Scientist: Our antibody Fv covers a patch of loops and strands on a DUF4232 domain-containing protein from Streptomyces himalayensis, possibly one domain of it.

The target is: MGLRAQTVTLTNCGKQPYRLNGYPSVRVLDENGKVMDGVKAVQGTDSIPMAPPEDAEPGPLILDPGESAQTNLVWRSGAQAGTYLRIAPAAGDEPVTVRVADPLDIGPEGELGATAWHMAEDETAPARPMTAAPTEGAAARR

The starting Fv is: VH: EVKLQESGPSLVKPSQTLSLTCSVTGDLVSKGRWSWIRQFPGNRLEYMGFVNVDGKTHYNPSLKSRISITRDTSKNQYYLDLNSVTTEDTAVYYCANLKRNYWGQGTTVTVSS VL: DIELTQSPATLSVTPGNSVSISCRASQSLFVPVLGDRLFWYQQKSHESPRLLIKYGTTLDSGIPSRFSGSGSGTDFTLSINSVETEDLAVYFCQQSYDLPVTFGGGTKLEIK

This is the structural model for those sequences.
Amino acid sequence: MGLRAQTVTLTNCGKQPYRLNGYPSVRVLDENGKVMDGVKAVQGTDSIPMAPPEDAEPGPLILDPGESAQTNLVWRSGAQAGTYLRIAPAAGDEPVTVRVADPLDIGPEGELGATAWHMAEDETAPARPMTAAPTEGAAARR
Amino acid sequence: EVKLQESGPSLVKPSQTLSLTCSVTGDLVSKGRWSWIRQFPGNRLEYMGFVNVDGKTHYNPSLKSRISITRDTSKNQYYLDLNSVTTEDTAVYYCANLKRNYWGQGTTVTVSS
Amino acid sequence: DIELTQSPATLSVTPGNSVSISCRASQSLFVPVLGDRLFWYQQKSHESPRLLIKYGTTLDSGIPSRFSGSGSGTDFTLSINSVETEDLAVYFCQQSYDLPVTFGGGTKLEIK
């Protein structure tokens, strides 16, 4: 079972500062958009065997308009195929559904680690962008 | 400062169970991934397995029927049991946490009749 | 299991000269976002291994700059520029890409 990772980017497309704190809330969906009950997102990567240490501690961030934050999803490979993420900035926030850049091939333990939000770096590796769902700042798009 | 210290017998007879203890100070066994790694005469290193933060274990397939790794979070220790040893199990045994780059000093175990 | 093949098995060097140690993996160790899952360790006599290089190329904190790592994917090199007498040790590569974790066979560096 090989180690896998994929970055998710949250961009503040609104006109006001956006507050972000802690970890994303993540659910994995199959190709039919159904939640995969055998897959569980966990906070951080401690339970993912041989995942590298997290660089960022959970804590508050403020995204000015146009700024982005990132979370890294880390998992061990297997046969559980994820096609979409249902992801929110925090538990209790309104989620959005995004298609993953590469299919998630999740292992039999079904664990997917998500790192704490951190400010996006310039010239970063490929990432799967996620627009801040409260586009209430970007428009009344629902 | 984090310290890992192996303890247990230095001599074990063939067919017996090798049992070792790793005592951890300066970090919590309940919150890490704790491994056993051994080094044979001639320097070859073998990763034996680990106990994870949630108490689940992963073992090298070469050892899976003989190995057990357990922990006692109240004592802040974790353990290796290796059943049915032979002279080929003679090695220096290390406890380690590779994610945090912690290694014990190692303990030499000789399997001999 | 991922096989790591180190070469040479033994090196003998005069202090002040430079050496390189090769580690070849049986498959790519690269993970997008996370980099190469290849690590280099130094082990002096009667000591546990000490981490030198992580992710193929990144020097661990406190390691002298005469050590460097290069390569990616399947082919990795540990270089020691201007070897010192204290560098007498066995050097190992280690992968954490796939379970079980595996190590190279080691390279013994001898000082003339």

Colleague: The patch includes the N-terminus, a proline-rich loop from Thr45 to Pro53, and Arg76. Numbering is sequential along each chain; H: and L: mark the heavy and light chains, and target residues have no prefix. Every structure and binding effect here is computed, not measured.

Scientist: L:Arg37 in CDR-L1 rests against Leu3. What does L:R37M do to binding?

Colleague: Predicted binding strengthens, making this the running best. Methionine keeps Leu3 and adds Pro52; an uncharged chain probably suits these nonpolar neighbours.

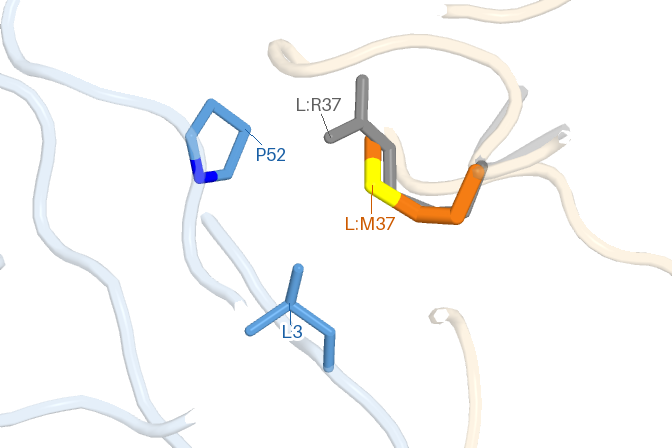
L:R37M beside Leu3 and Pro52, with the old side chain gray, the new orange and target residues blue. These views use one predicted model apiece and draw its polar contacts as dashes; the description keeps to bonds found in a majority of the models.

Scientist: L:Tyr55 in CDR-L2 lies against Pro52. Should we expect improvement from L:Y55W?

Colleague: No, expect a decline. Tryptophan also meets Pro52, so the contacts don't explain the loss.

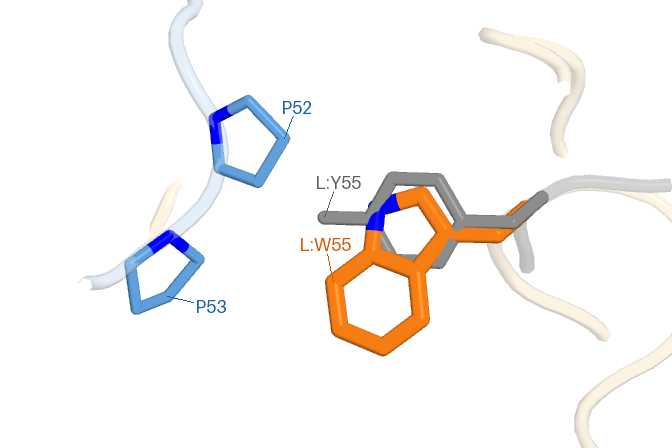
L:Y55W with Pro52 and Pro53.

Scientist: In CDR-H2, H:Phe50 covers Pro49 and Met50, H:Asn52 hydrogen-bonds to the Ser47 backbone, and H:Lys56 pairs with Glu109. Is binding better or worse with H:F50I, H:N52V and H:K56F?

Colleague: Predicted to be worse. H:Ile50 only grazes Met50, H:Val52 grazes Pro49, and H:Phe56 meets Glu109 without a salt bridge. Despite gains by H:Arg33 and H:Leu98, the lost packing and polar bonds may together cost too much.

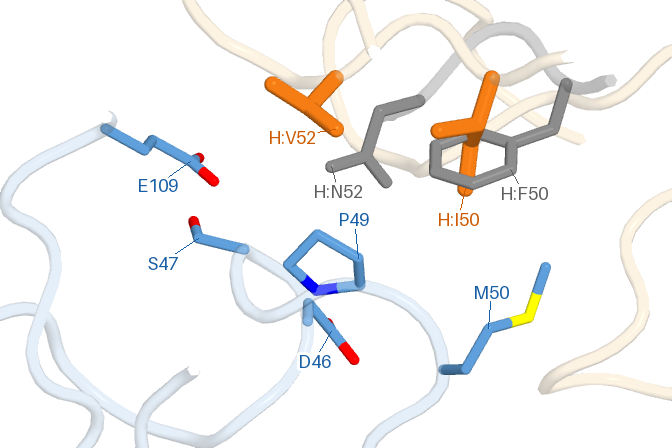
H:N52V and H:F50I near Ser47, Pro49 and Met50.

Scientist: L:Ser96 in CDR-L3 touches Met50, and its backbone hydrogen-bonds to Arg76. Does L:S96D improve the fit?

Colleague: No, predicted binding worsens sharply, with no reliable placement of the antibody. Perhaps the space beside Met50 tolerates extra size or charge poorly.

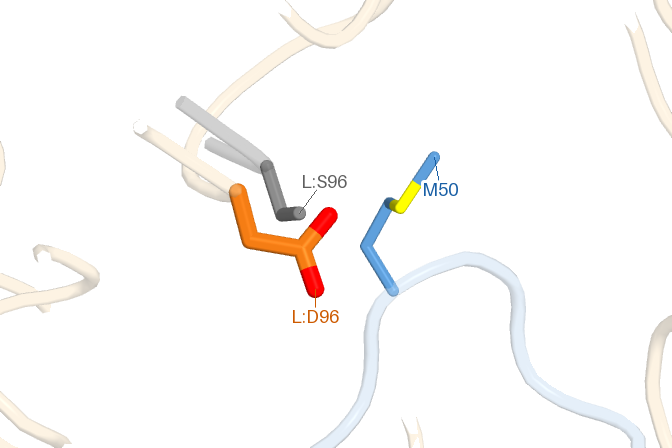
L:S96D beside Met50.

Scientist: L:Val31 contacts Leu3 and Arg4, and L:Leu34 contacts Leu3, Ala5 and Pro52. What follows from L:V31I and L:L34G, with L:S96M beside Met50?

Colleague: Much weaker predicted binding, and an uncertain complex. Glycine strips away a nonpolar side chain and methionine may crowd Met50, but the effects can't be separated.

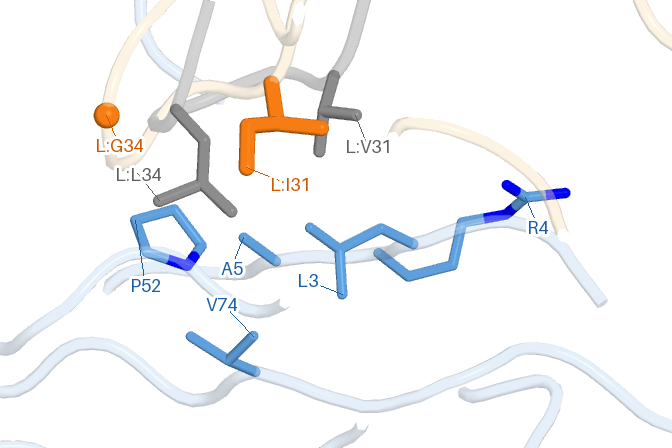
L:V31I and L:L34G near Leu3, Arg4, Ala5 and Pro52.

Scientist: H:Val53 touches Ser47. L:Tyr97 hydrogen-bonds to Arg4 and, through its backbone, to Leu3 and Arg76; L:Asp98 bonds to the backbone of Met1 and Gly2. Would H:V53L, L:Y97N and L:D98Q help?

Colleague: Yes, improvement is expected, and this mutant becomes the running best. Leucine reaches Asp46 as well as Ser47, asparagine keeps only the backbone bonds, and glutamine brushes Met1, Gly2 and Arg76. The lost hydrogen bonds seem dispensable, though no single mutation can take the credit.

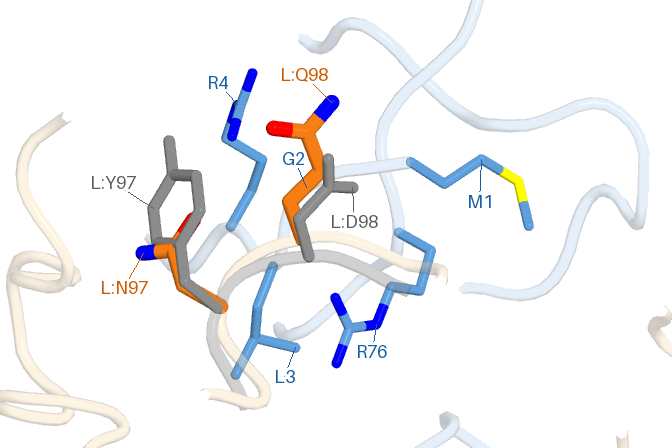
L:Y97N and L:D98Q near Met1, Gly2, Leu3, Arg4 and Arg76.

Scientist: H:Asn52 bonds to Ser47, L:Tyr55 meets Pro52, and L:Asn97 holds Leu3 and Arg76. Better or worse with H:N52Y, L:Y55F and L:N97L?

Colleague: Far worse in the prediction, which settles on no dependable arrangement. A bulky ring replacing the Ser47 hydrogen bond is one suspect, but any of these could contribute.

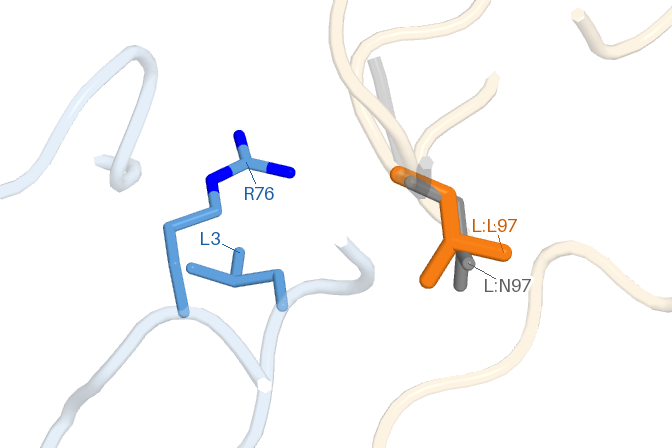
L:N97L with Leu3 and Arg76.

Scientist: L:Met37 contacts Leu3 and Pro52. Does L:M37S make the surfaces more complementary?

Colleague: No, modelled binding falls steeply. Serine loses Pro52 and scarcely reaches Leu3, although H:Asn52 gains contact with Ser47. Arginine and methionine both offer length, so this spot probably needs reach, preferably nonpolar.

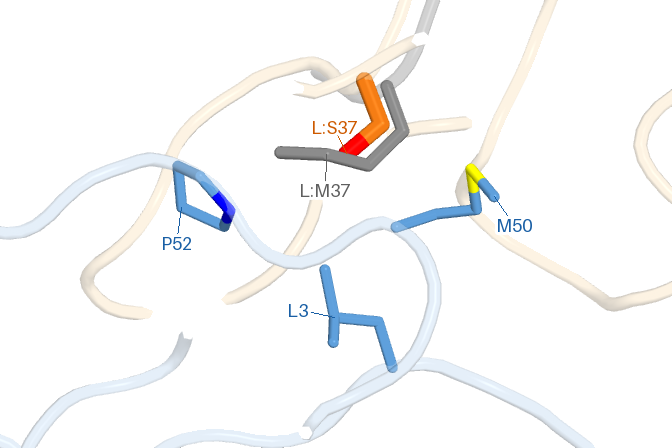
L:M37S with Leu3, Met50 and Pro52.

Scientist: Take L:Y55V at Pro52, L:S96D at Met50 and Arg76, and L:N97W at Leu3 and Arg76. What is the consequence?

Colleague: Binding is predicted to become much weaker, with no trustworthy docking. L:S96D did that alone earlier, so this says little about the others.

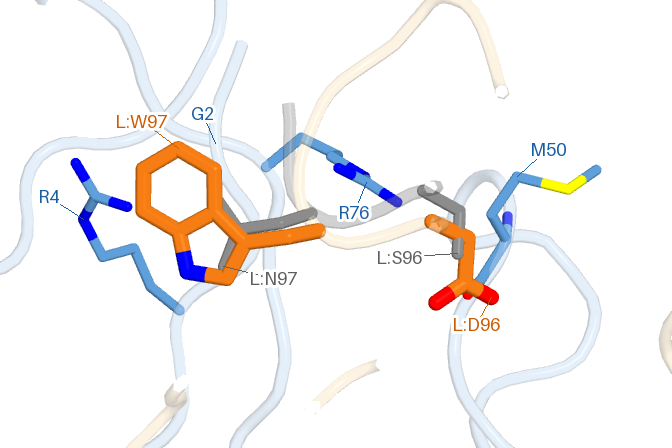
L:N97W and L:S96D near Gly2, Arg4, Met50 and Arg76.

Scientist: H:Arg33 in CDR-H1 touches Pro49 and hydrogen-bonds to the backbone of Asp46 and Ile48. Should we expect a gain from H:R33E?

Colleague: Yes, a gain is predicted, giving a new running best. Glutamate lies against Pro49 and Met50 and bonds to the Met50 backbone. H:Lys99 trades its Asp46 salt bridge for bonds to the backbone of Thr45, Asp46 and Ile48, while H:Tyr47 loses Met50. Plausibly, removing arginine lets lysine serve the loop's carbonyls while glutamate accepts a bond from an amide.

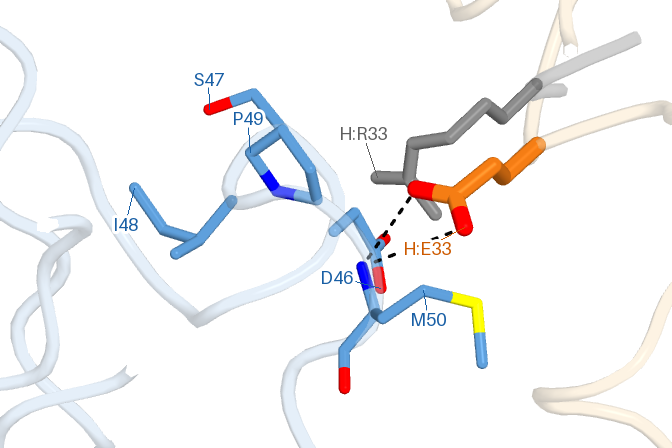
H:R33E along the loop from Asp46 to Met50.

Scientist: L:Asn97 bonds through its backbone to Leu3 and Arg76. Is L:N97D better or worse?

Colleague: Neither; predicted binding is about the same, so asparagine stays. Both bonds persist, as suits a backbone role, though H:Lys56 loses its Glu109 salt bridge.

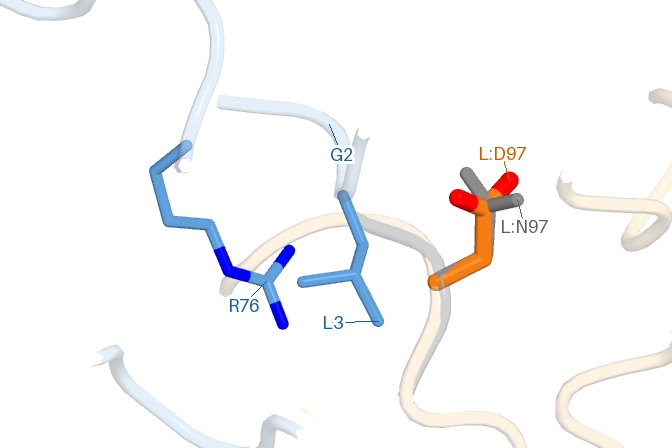
L:N97D with Gly2, Leu3 and Arg76.

Scientist: H:Leu53 touches Asp46 and Ser47, and L:Ser96 engages Met50 and Arg76. L:Leu99 contacts Pro49 and Arg76 and pairs backbones with Met1. Do H:L53R, L:S96Y and L:L99P improve the fit?

Colleague: No, computed binding worsens. Arginine gains an Asp46 salt bridge and H:Lys99 bonds to Ala51, but tyrosine keeps only Met50, and proline, lacking an amide hydrogen, just skims Met1 and Arg76. H:Asn52 also loses its Ser47 bond, and H:Leu98 its Met50 contact. Together the losses probably outweigh the gains.

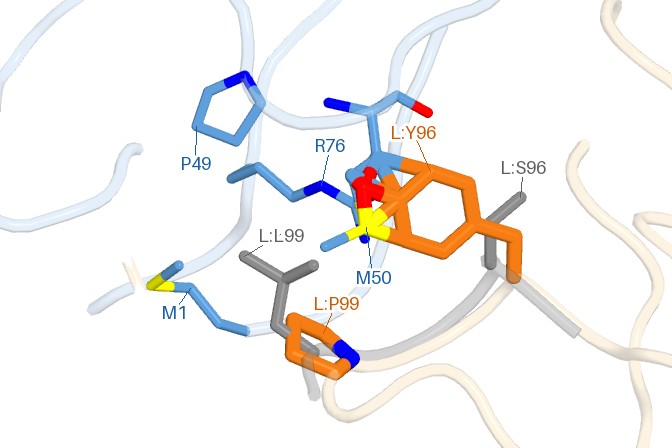
L:L99P and L:S96Y near Met1, Pro49, Met50 and Arg76.

Scientist: H:His58 grazes Met1, H:Lys99 bonds to the loop backbone and touches Met50 and Ala51, and L:Leu99 meets Met1, Pro49 and Arg76. What do H:H58F, H:K99L and L:L99W do?

Colleague: Predicted binding hardly changes, so they aren't kept. Phenylalanine contacts Met1, Pro49 and Glu109, leucine retains Met50 and Ala51, and tryptophan engages only Met1. New packing may offset the hydrogen bonds lost from H:Lys99 and H:Asn52.

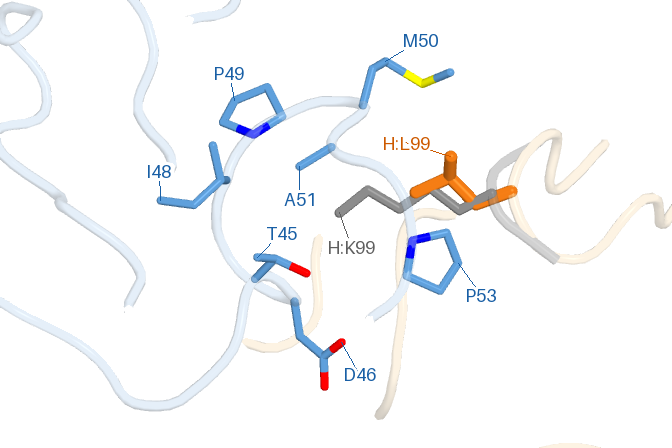
H:K99L beside Thr45, Asp46, Ile48, Met50 and Ala51.

Scientist: L:Gln98 brushes Met1, Gly2 and Arg76. Would L:Q98V be an improvement?

Colleague: No, expect no meaningful change; glutamine stays. Valine touches them just as lightly, suggesting a peripheral position. H:Lys56 loses Glu109, while H:Asp54 moves clear of Glu111.

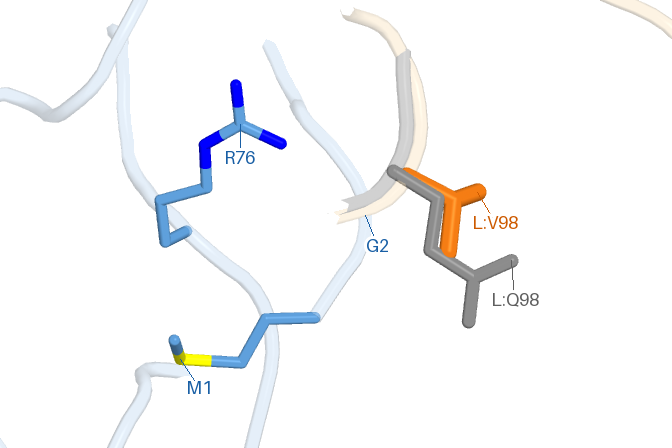
L:Q98V with Met1, Gly2 and Arg76.

Scientist: H:Leu98 in CDR-H3 sits against Met50. Better or worse with H:L98I?

Colleague: Neither, by prediction, so leucine remains. The isomer probably serves Met50 equally well. H:Arg100 gains Pro53 and an Asp46 salt bridge, H:Lys99 bonds to Ala51, and H:Lys56 loses Glu109.

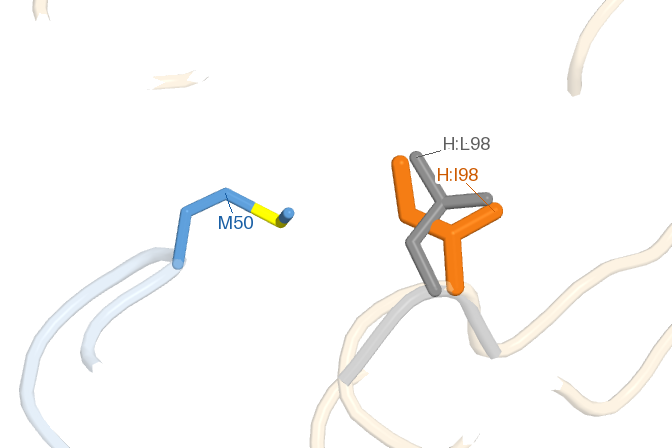
H:L98I beside Met50.

Scientist: H:Asp54 lies near the similarly charged Glu111. Does H:D54T improve complementarity?

Colleague: No, predicted binding is essentially unchanged, and aspartate stays. Threonine removes the like-charge pairing and grazes Ser47, but H:Asn52 loses its bond there, so the effects may cancel.

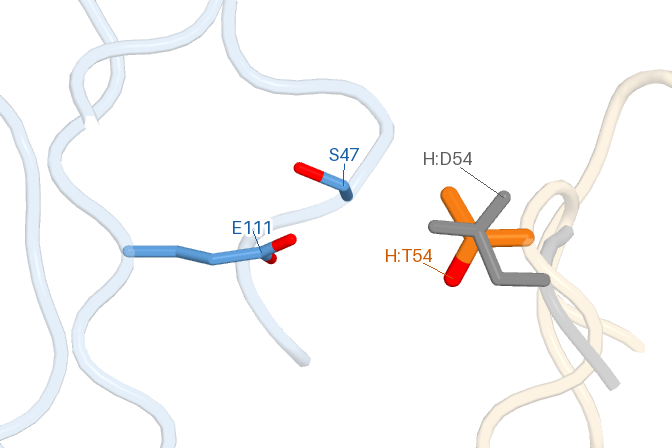
H:D54T with Ser47 and Glu111.

Scientist: Which design is best overall?

Colleague: The one carrying L:R37M, H:V53L, L:Y97N, L:D98Q and H:R33E. It is predicted to bind far better than the start, with a confidently modelled interface.

Its sequence is: VH: EVKLQESGPSLVKPSQTLSLTCSVTGDLVSKGEWSWIRQFPGNRLEYMGFVNLDGKTHYNPSLKSRISITRDTSKNQYYLDLNSVTTEDTAVYYCANLKRNYWGQGTTVTVSS VL: DIELTQSPATLSVTPGNSVSISCRASQSLFVPVLGDMLFWYQQKSHESPRLLIKYGTTLDSGIPSRFSGSGSGTDFTLSINSVETEDLAVYFCQQSNQLPVTFGGGTKLEIK

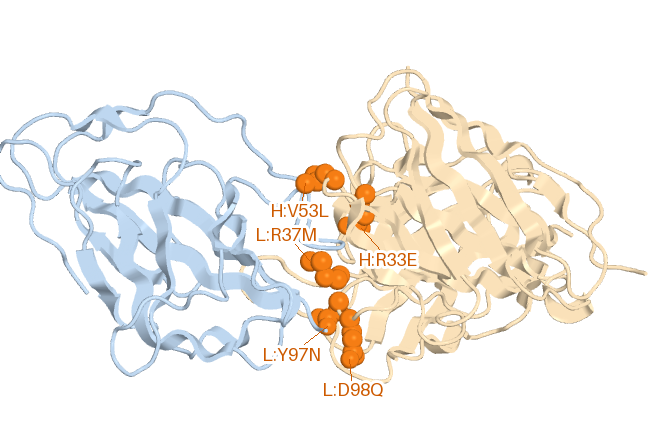
The final complex, with the target pale blue, the binder pale orange and changed side chains as orange spheres.

Scientist: So what does this target want?

Colleague: The predictions favor nonpolar cover for Leu3 and Pro52, with methionine at L:37 alongside L:Leu34, and tyrosine over tryptophan at L:55. Around Pro49 and Met50, they favor glutamate over arginine at H:33, with H:Phe50 retained and leucine or isoleucine at H:98. Keep the CDR-L3 backbone bonds to Met1, Leu3 and Arg76; asparagine or aspartate serves at L:97, and glutamine or valine at L:98. The Glu109 salt bridge seems less important.

Avoid shortening L:37 to serine or placing aspartate at L:96. Every mutant that replaces L:Ser96 or H:Asn52 is predicted to bind worse, though mostly in combinations, so keeping those compact polar residues is the cautious choice.